Designing a minibinder against an Rrf2 family transcriptional regulator

The target is an Rrf2 family transcriptional regulator from Desulfovibrionaceae.

Target sequence: MKLTTRSRYGTRMILDMALHGQNGPVRIKDIAARQGVSVKYLEKLVRDLKEAGFVRSRRGPRGGHELDKPLDAISVGAIVRALEGDLSLVECADEAGPCPRQADCLTRGVWMEAARAMHEKLDSITLADLVAGATGCALGANAEPVAI

Starting binder sequence: GSSISAFDILDKLLDAFNDFQDIFDEINDAAKKDGDDDDDAEEKAKKAFEDFEEAFDKILEKFFS

All structures and shifts in binding described here are computed predictions, unconfirmed by measurement.

1. Binding after the change E to F at binder position 42 is tentatively predicted to be unchanged. On the binder's second helix, the new ring rests against target V110 just as the glutamate does, so the added hydrophobic surface finds no new partner. The starting design remains the incumbent, the best design so far and the basis of the next trial.

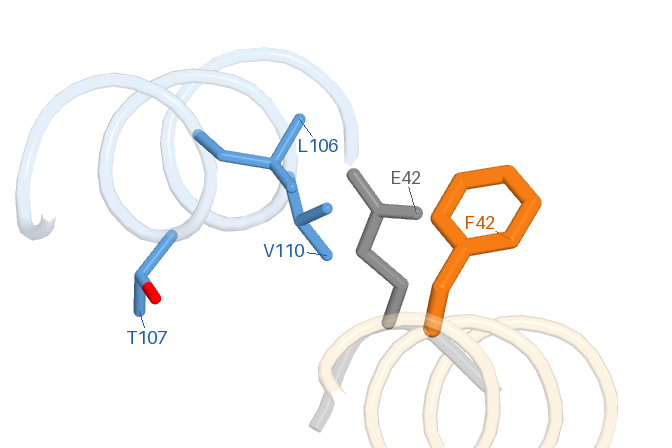
E to F at position 42, with the old side chain in gray, the new one in orange, and target L106, T107 and V110 in blue. Throughout, dashed lines are the polar contacts of just the one model drawn; only those that persist from model to model count as bonds in the text.

2. Changing F to Y at position 24 and L to K at position 60 seems to diminish predicted affinity. On the first helix, binder Y24 hydrogen bonds to the backbone of target L89 but leaves target A114. Binder K60 stays against target I125 and hydrogen bonds to target S124. These bonds may not repay the cost of putting polar groups in hydrophobic surroundings, though neither change can be blamed alone. Both are dropped.

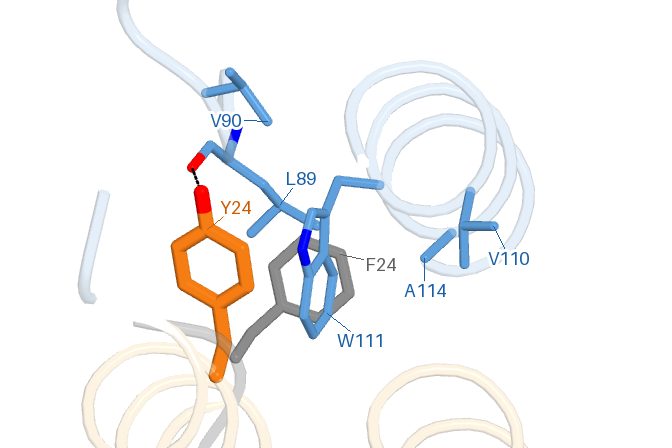
F to Y at position 24, with target L89, V90, W111 and A114.

3. The variant with D to T at position 15 and F to W at position 64 is expected to be about as able to bind as the incumbent. Binder T15 gives up the salt bridge to target R8, while binder W64 keeps target D129 but loses G133. The bridge looks dispensable, unless the changes offset each other. The incumbent stays.

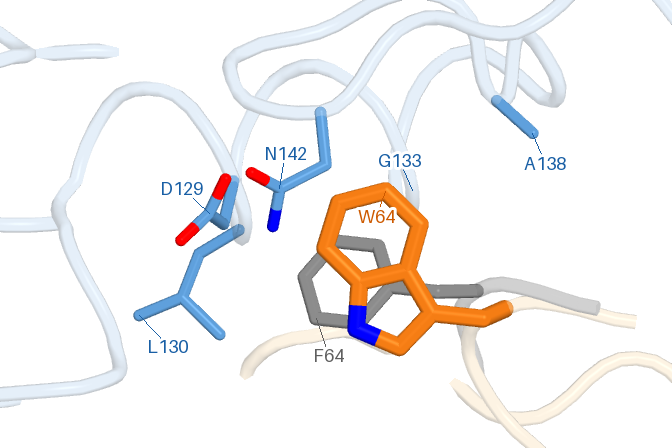
F to W at position 64, with target D129, L130 and G133.

4. Checked in silico, L to S at position 10 looks like a wash. The leucine lies against target T11, R12 and V76, whereas the small serine only grazes T11 and R12. A new salt bridge from binder D8 to target R12 may help offset the lost packing. The leucine is retained.

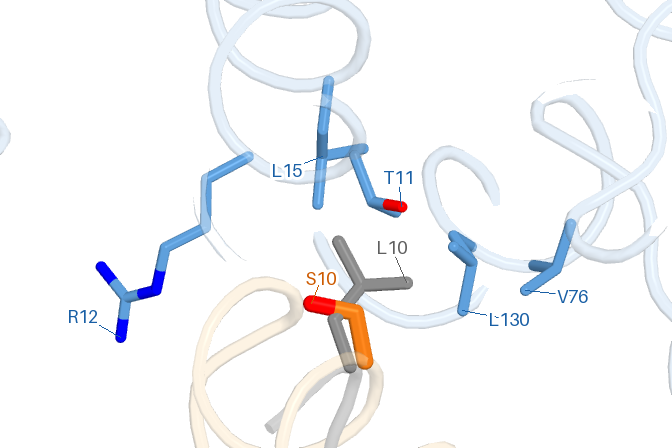
L to S at position 10, with target T11, R12 and V76.

5. With Q to M at position 21, the modelled interaction is essentially unaffected. The glutamine hydrogen bonds to the backbone of target L89. Methionine gives up that bond and the contact with target K2 but reaches target M118, plausibly an even trade of polar for hydrophobic contact. The change is not kept.

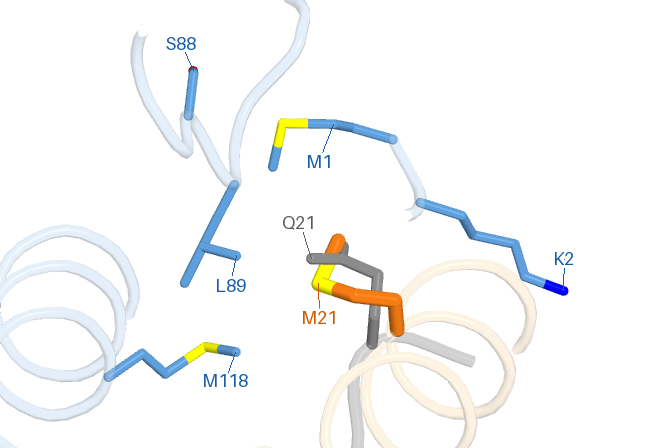
Q to M at position 21, with target M1, K2, L89 and M118.

6. F to T at position 17 appears beneficial to predicted binding. In the middle of the first helix, the phenylalanine touches target L3, M118 and L122, and threonine keeps L3 and M118. Binder Q21 also gains a hydrogen bond to the backbone of target L3. One inference is that the smaller side chain lets the helix settle more comfortably by the target's N-terminus. This variant becomes the incumbent.

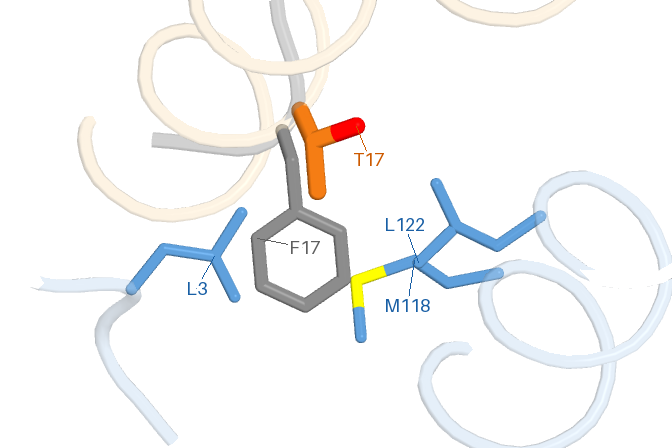
F to T at position 17, with target L3, M118 and L122.

7. Binding after D to E at position 38 is tentatively computed to be unchanged. In the incumbent, this second-helix aspartate touches L106 in a target loop. The longer glutamate keeps the charge and also reaches target T107, an addition that seems to matter little. The incumbent stays.

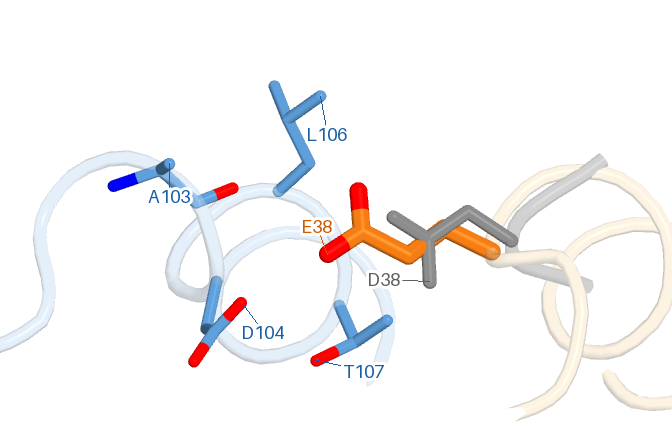
D to E at position 38, with target L106 and T107.

8. Changing A to G at position 31 and F to K at position 63 seems to diminish modelled affinity. Binder K63 hydrogen bonds to the backbone of target D129 but loses the ring's contact with target L130. Binder position 31 makes no lasting target contact either way, although glycine can destabilize a helix. Lost hydrophobic packing, a looser helix or both could be responsible. Neither change is kept.

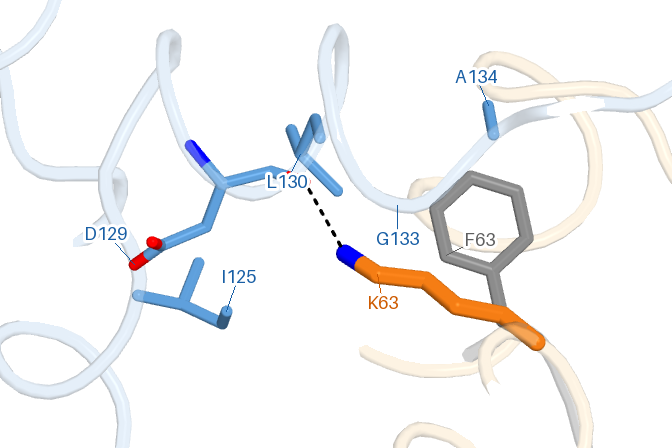
F to K at position 63, with target D129, L130 and G133.

9. F to Y at position 20 is expected to leave the binder about as able to bind. The ring stays against target A114 and M118, adds contact with target L89, and hydrogen bonds to the backbone of A114. The new bond may only repay the cost of taking the hydroxyl out of water. The phenylalanine is retained.

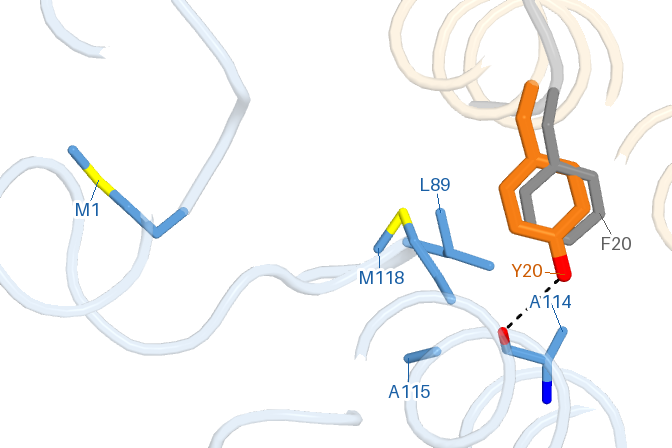
F to Y at position 20, with target L89, A114 and M118.

10. Checked in silico, A to P at position 6 together with F to Y at position 63 looks like an upgrade. Binder P6 sits against target L15 and A134, which the alanine only brushes, and proline is often tolerated near the start of a helix. Binder Y63 preserves the ring's contacts with target L130 and G133 while adding hydrogen bonds to the target backbone at L130 and A134. Either change could supply the gain, and both enter the incumbent.

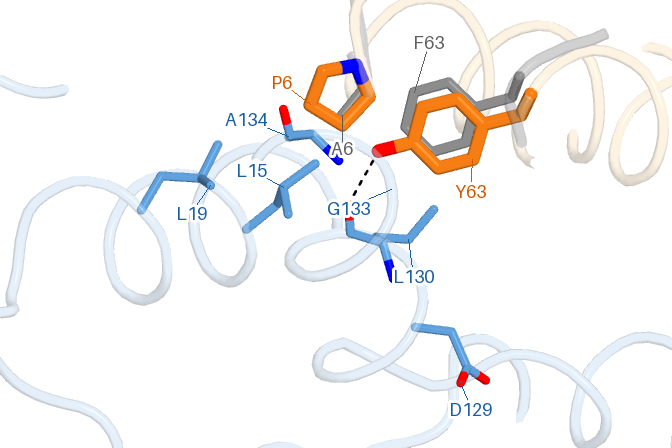
F to Y at position 63 and A to P at position 6, with target L15, L130, G133 and A134.

11. With F to W at position 56, the predicted interaction suffers. Both rings touch target K121, L122 and I125, so the local contacts do not explain the result. Elsewhere, binder L14 loses target L3 and binder F64 loses target I125, which suggests that the larger ring may shift the binder. The change is dropped.

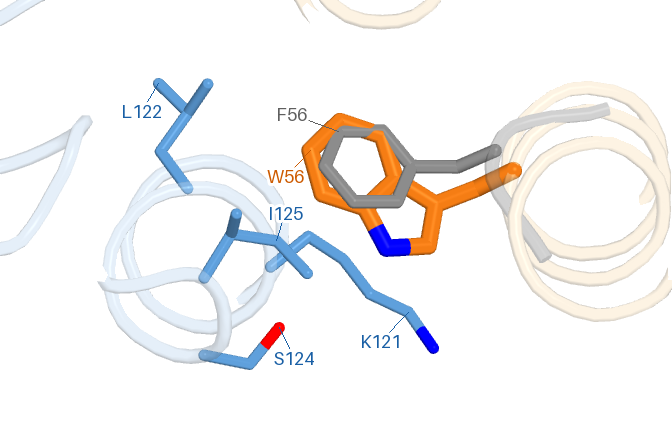
F to W at position 56, with target K121, L122 and I125.

12. N to H at position 28 appears inconsequential for predicted binding. Histidine stays against target W111 but lacks the asparagine's hydrogen bond to it, suggesting that this bond contributes little. The incumbent stays.

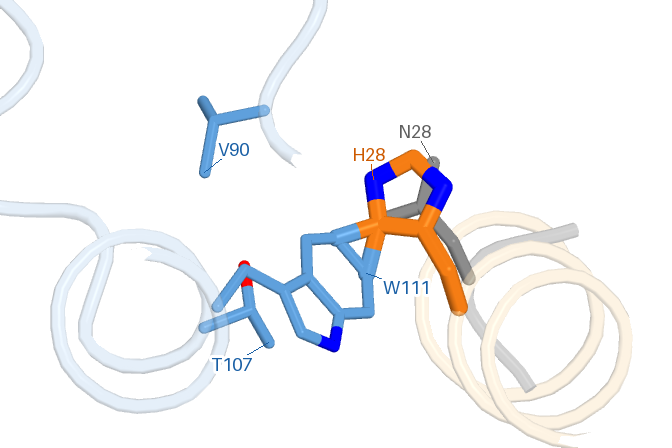
N to H at position 28, with target V90, T107 and W111.

13. Binding after F to I at position 49 is predicted to improve. This second-helix position moves its contact from target A117 to E113 and A114, while binder E53 takes up A117. Binder N18 gains hydrogen bonds to target R8 and the backbone of target L3, although binder Y63 loses its hold on target L130. The compact, branched side chain may fit better against this alanine-bearing stretch of target helix. This variant becomes the incumbent.

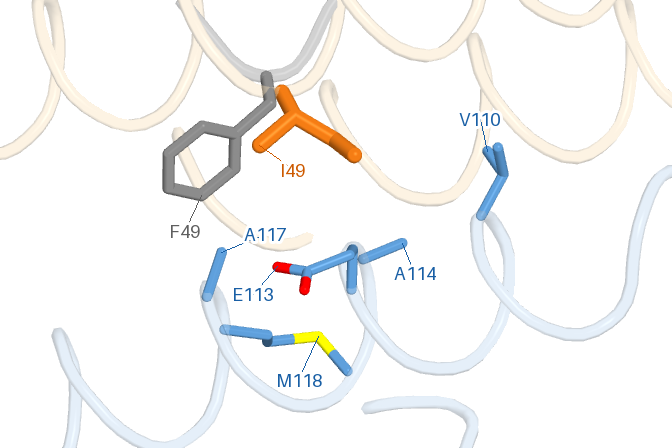
F to I at position 49, with target E113, A114 and A117.

14. F to Y at position 7 seems to leave computed affinity intact. The ring remains against target R12, L15, D16 and L19, gaining a hydrogen bond to D16 and losing contact with target Q35. This partly polar, partly hydrophobic patch apparently accepts either ring. The phenylalanine is retained.

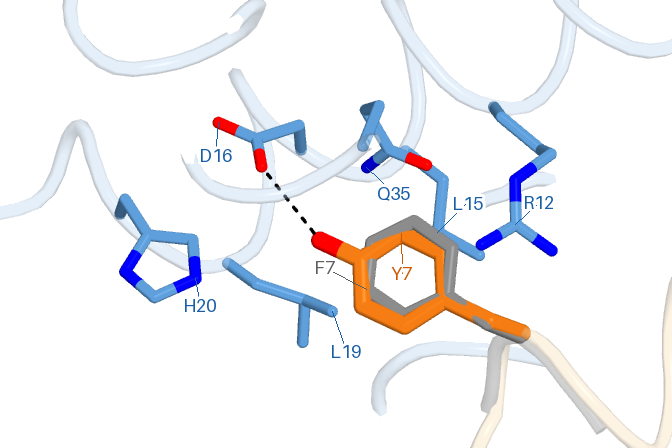
F to Y at position 7, with target R12, L15, D16, L19 and Q35.

15. The variant with F to R at position 64 is expected to bind about as well as the incumbent. The ring's packing against target I125, D129, L130 and G133 gives way to a salt bridge with D129. Binder L60 picks up target I125, which, together with the charge pairing, may cover the loss. The change is not kept.

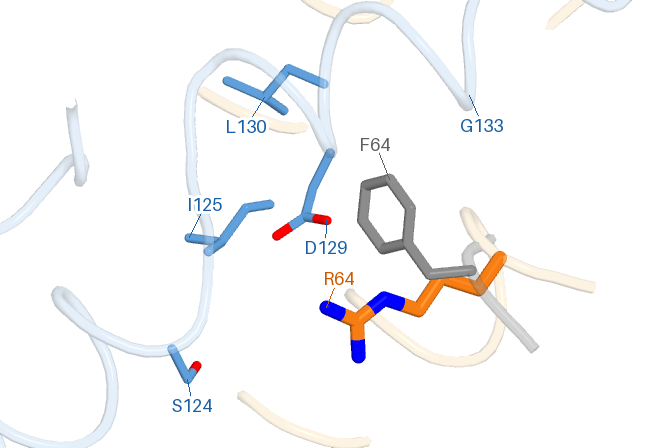
F to R at position 64, with target I125, D129, L130 and G133.

16. Checked in silico, N to Y at position 28 looks like a wash. Tyrosine lies against target W111, as asparagine and histidine do, so a larger aromatic surface seems to earn nothing extra here. The incumbent stays.

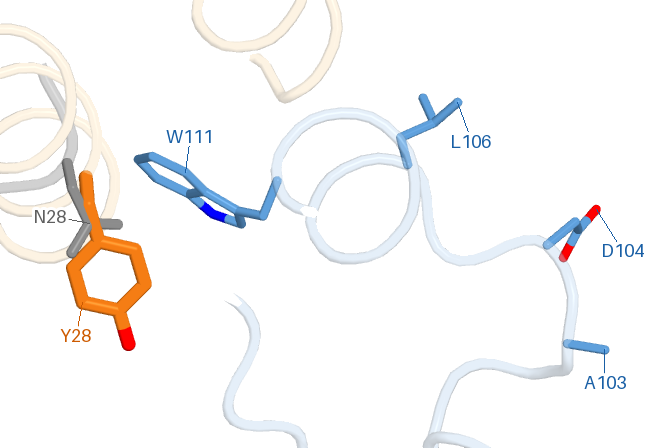
N to Y at position 28, with target D104, L106 and W111.

17. With F to M at position 24 and F to G at position 56, the modelled interaction is essentially unaffected. Binder M24 keeps target W111 and A114 and exchanges V110 for L89. Binder G56 loses target L122 and scarcely reaches K121, but binder L13 and L60 now touch target L122 and I125, respectively. These neighbours, or the methionine, may compensate for the missing ring. Neither change is kept.

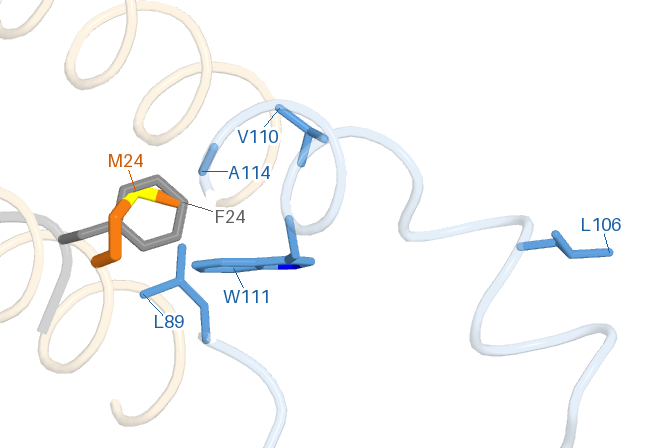
F to M at position 24, with target L89, V110, W111 and A114.

The best design overall comes from trial 13. It carries A to P at position 6, F to T at position 17, F to I at position 49 and F to Y at position 63. It is predicted to bind far better than the starting design, and its interface is modelled with confidence.

Final binder sequence: GSSISPFDILDKLLDATNDFQDIFDEINDAAKKDGDDDDDAEEKAKKAIEDFEEAFDKILEKYFS

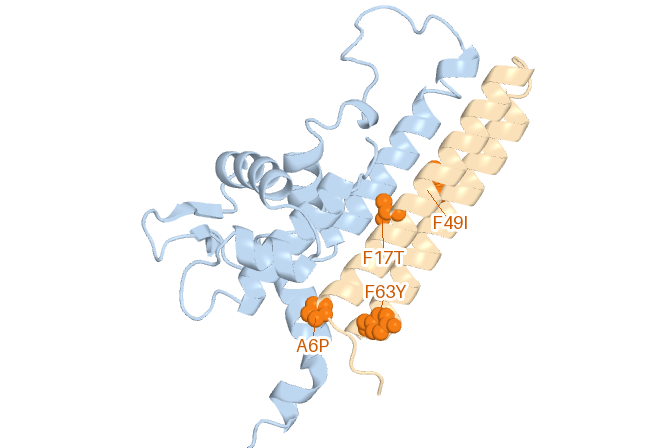
The final complex, with the target in pale blue, the binder in pale orange, and side chains that differ from the start as orange spheres.

The predictions favor a hydrophobic binder face whose side chains are not oversized. The clearest preferences are threonine at binder position 17, against target L3 and M118, and isoleucine at position 49, against target E113 and A114. Each improves on phenylalanine as a single change. Proline at position 6 and tyrosine at position 63 are favored as a pair, although of the two only P6 keeps steady target contact in the final model.

Much of the remaining packing comes from binder F7 against target L15 and L19, binder F20 and F24 around target W111 and A114, and binder F52 and F56 along target M118 to L122. Positions 7 and 20 accept phenylalanine or tyrosine. Polar side chains complete the modelled interface: binder N18 and Q21 hydrogen bond to the target's N-terminal backbone, binder aspartates 11, 15, 25 and 57 pair with the target's basic K2, R8, R12 and K121, and binder K32 pairs with target D104. Binder positions 10, 21, 28, 38, 42 and 64 tolerate the alternatives tried without gaining from them.

The predictions argue against tryptophan at position 56, tyrosine at 24 combined with lysine at 60, and glycine at 31 combined with lysine at 63. A new hydrogen bond is no guarantee of better predicted binding. What the models favor most clearly is a compact fit at positions 17 and 49, with the surrounding hydrophobic face preserved.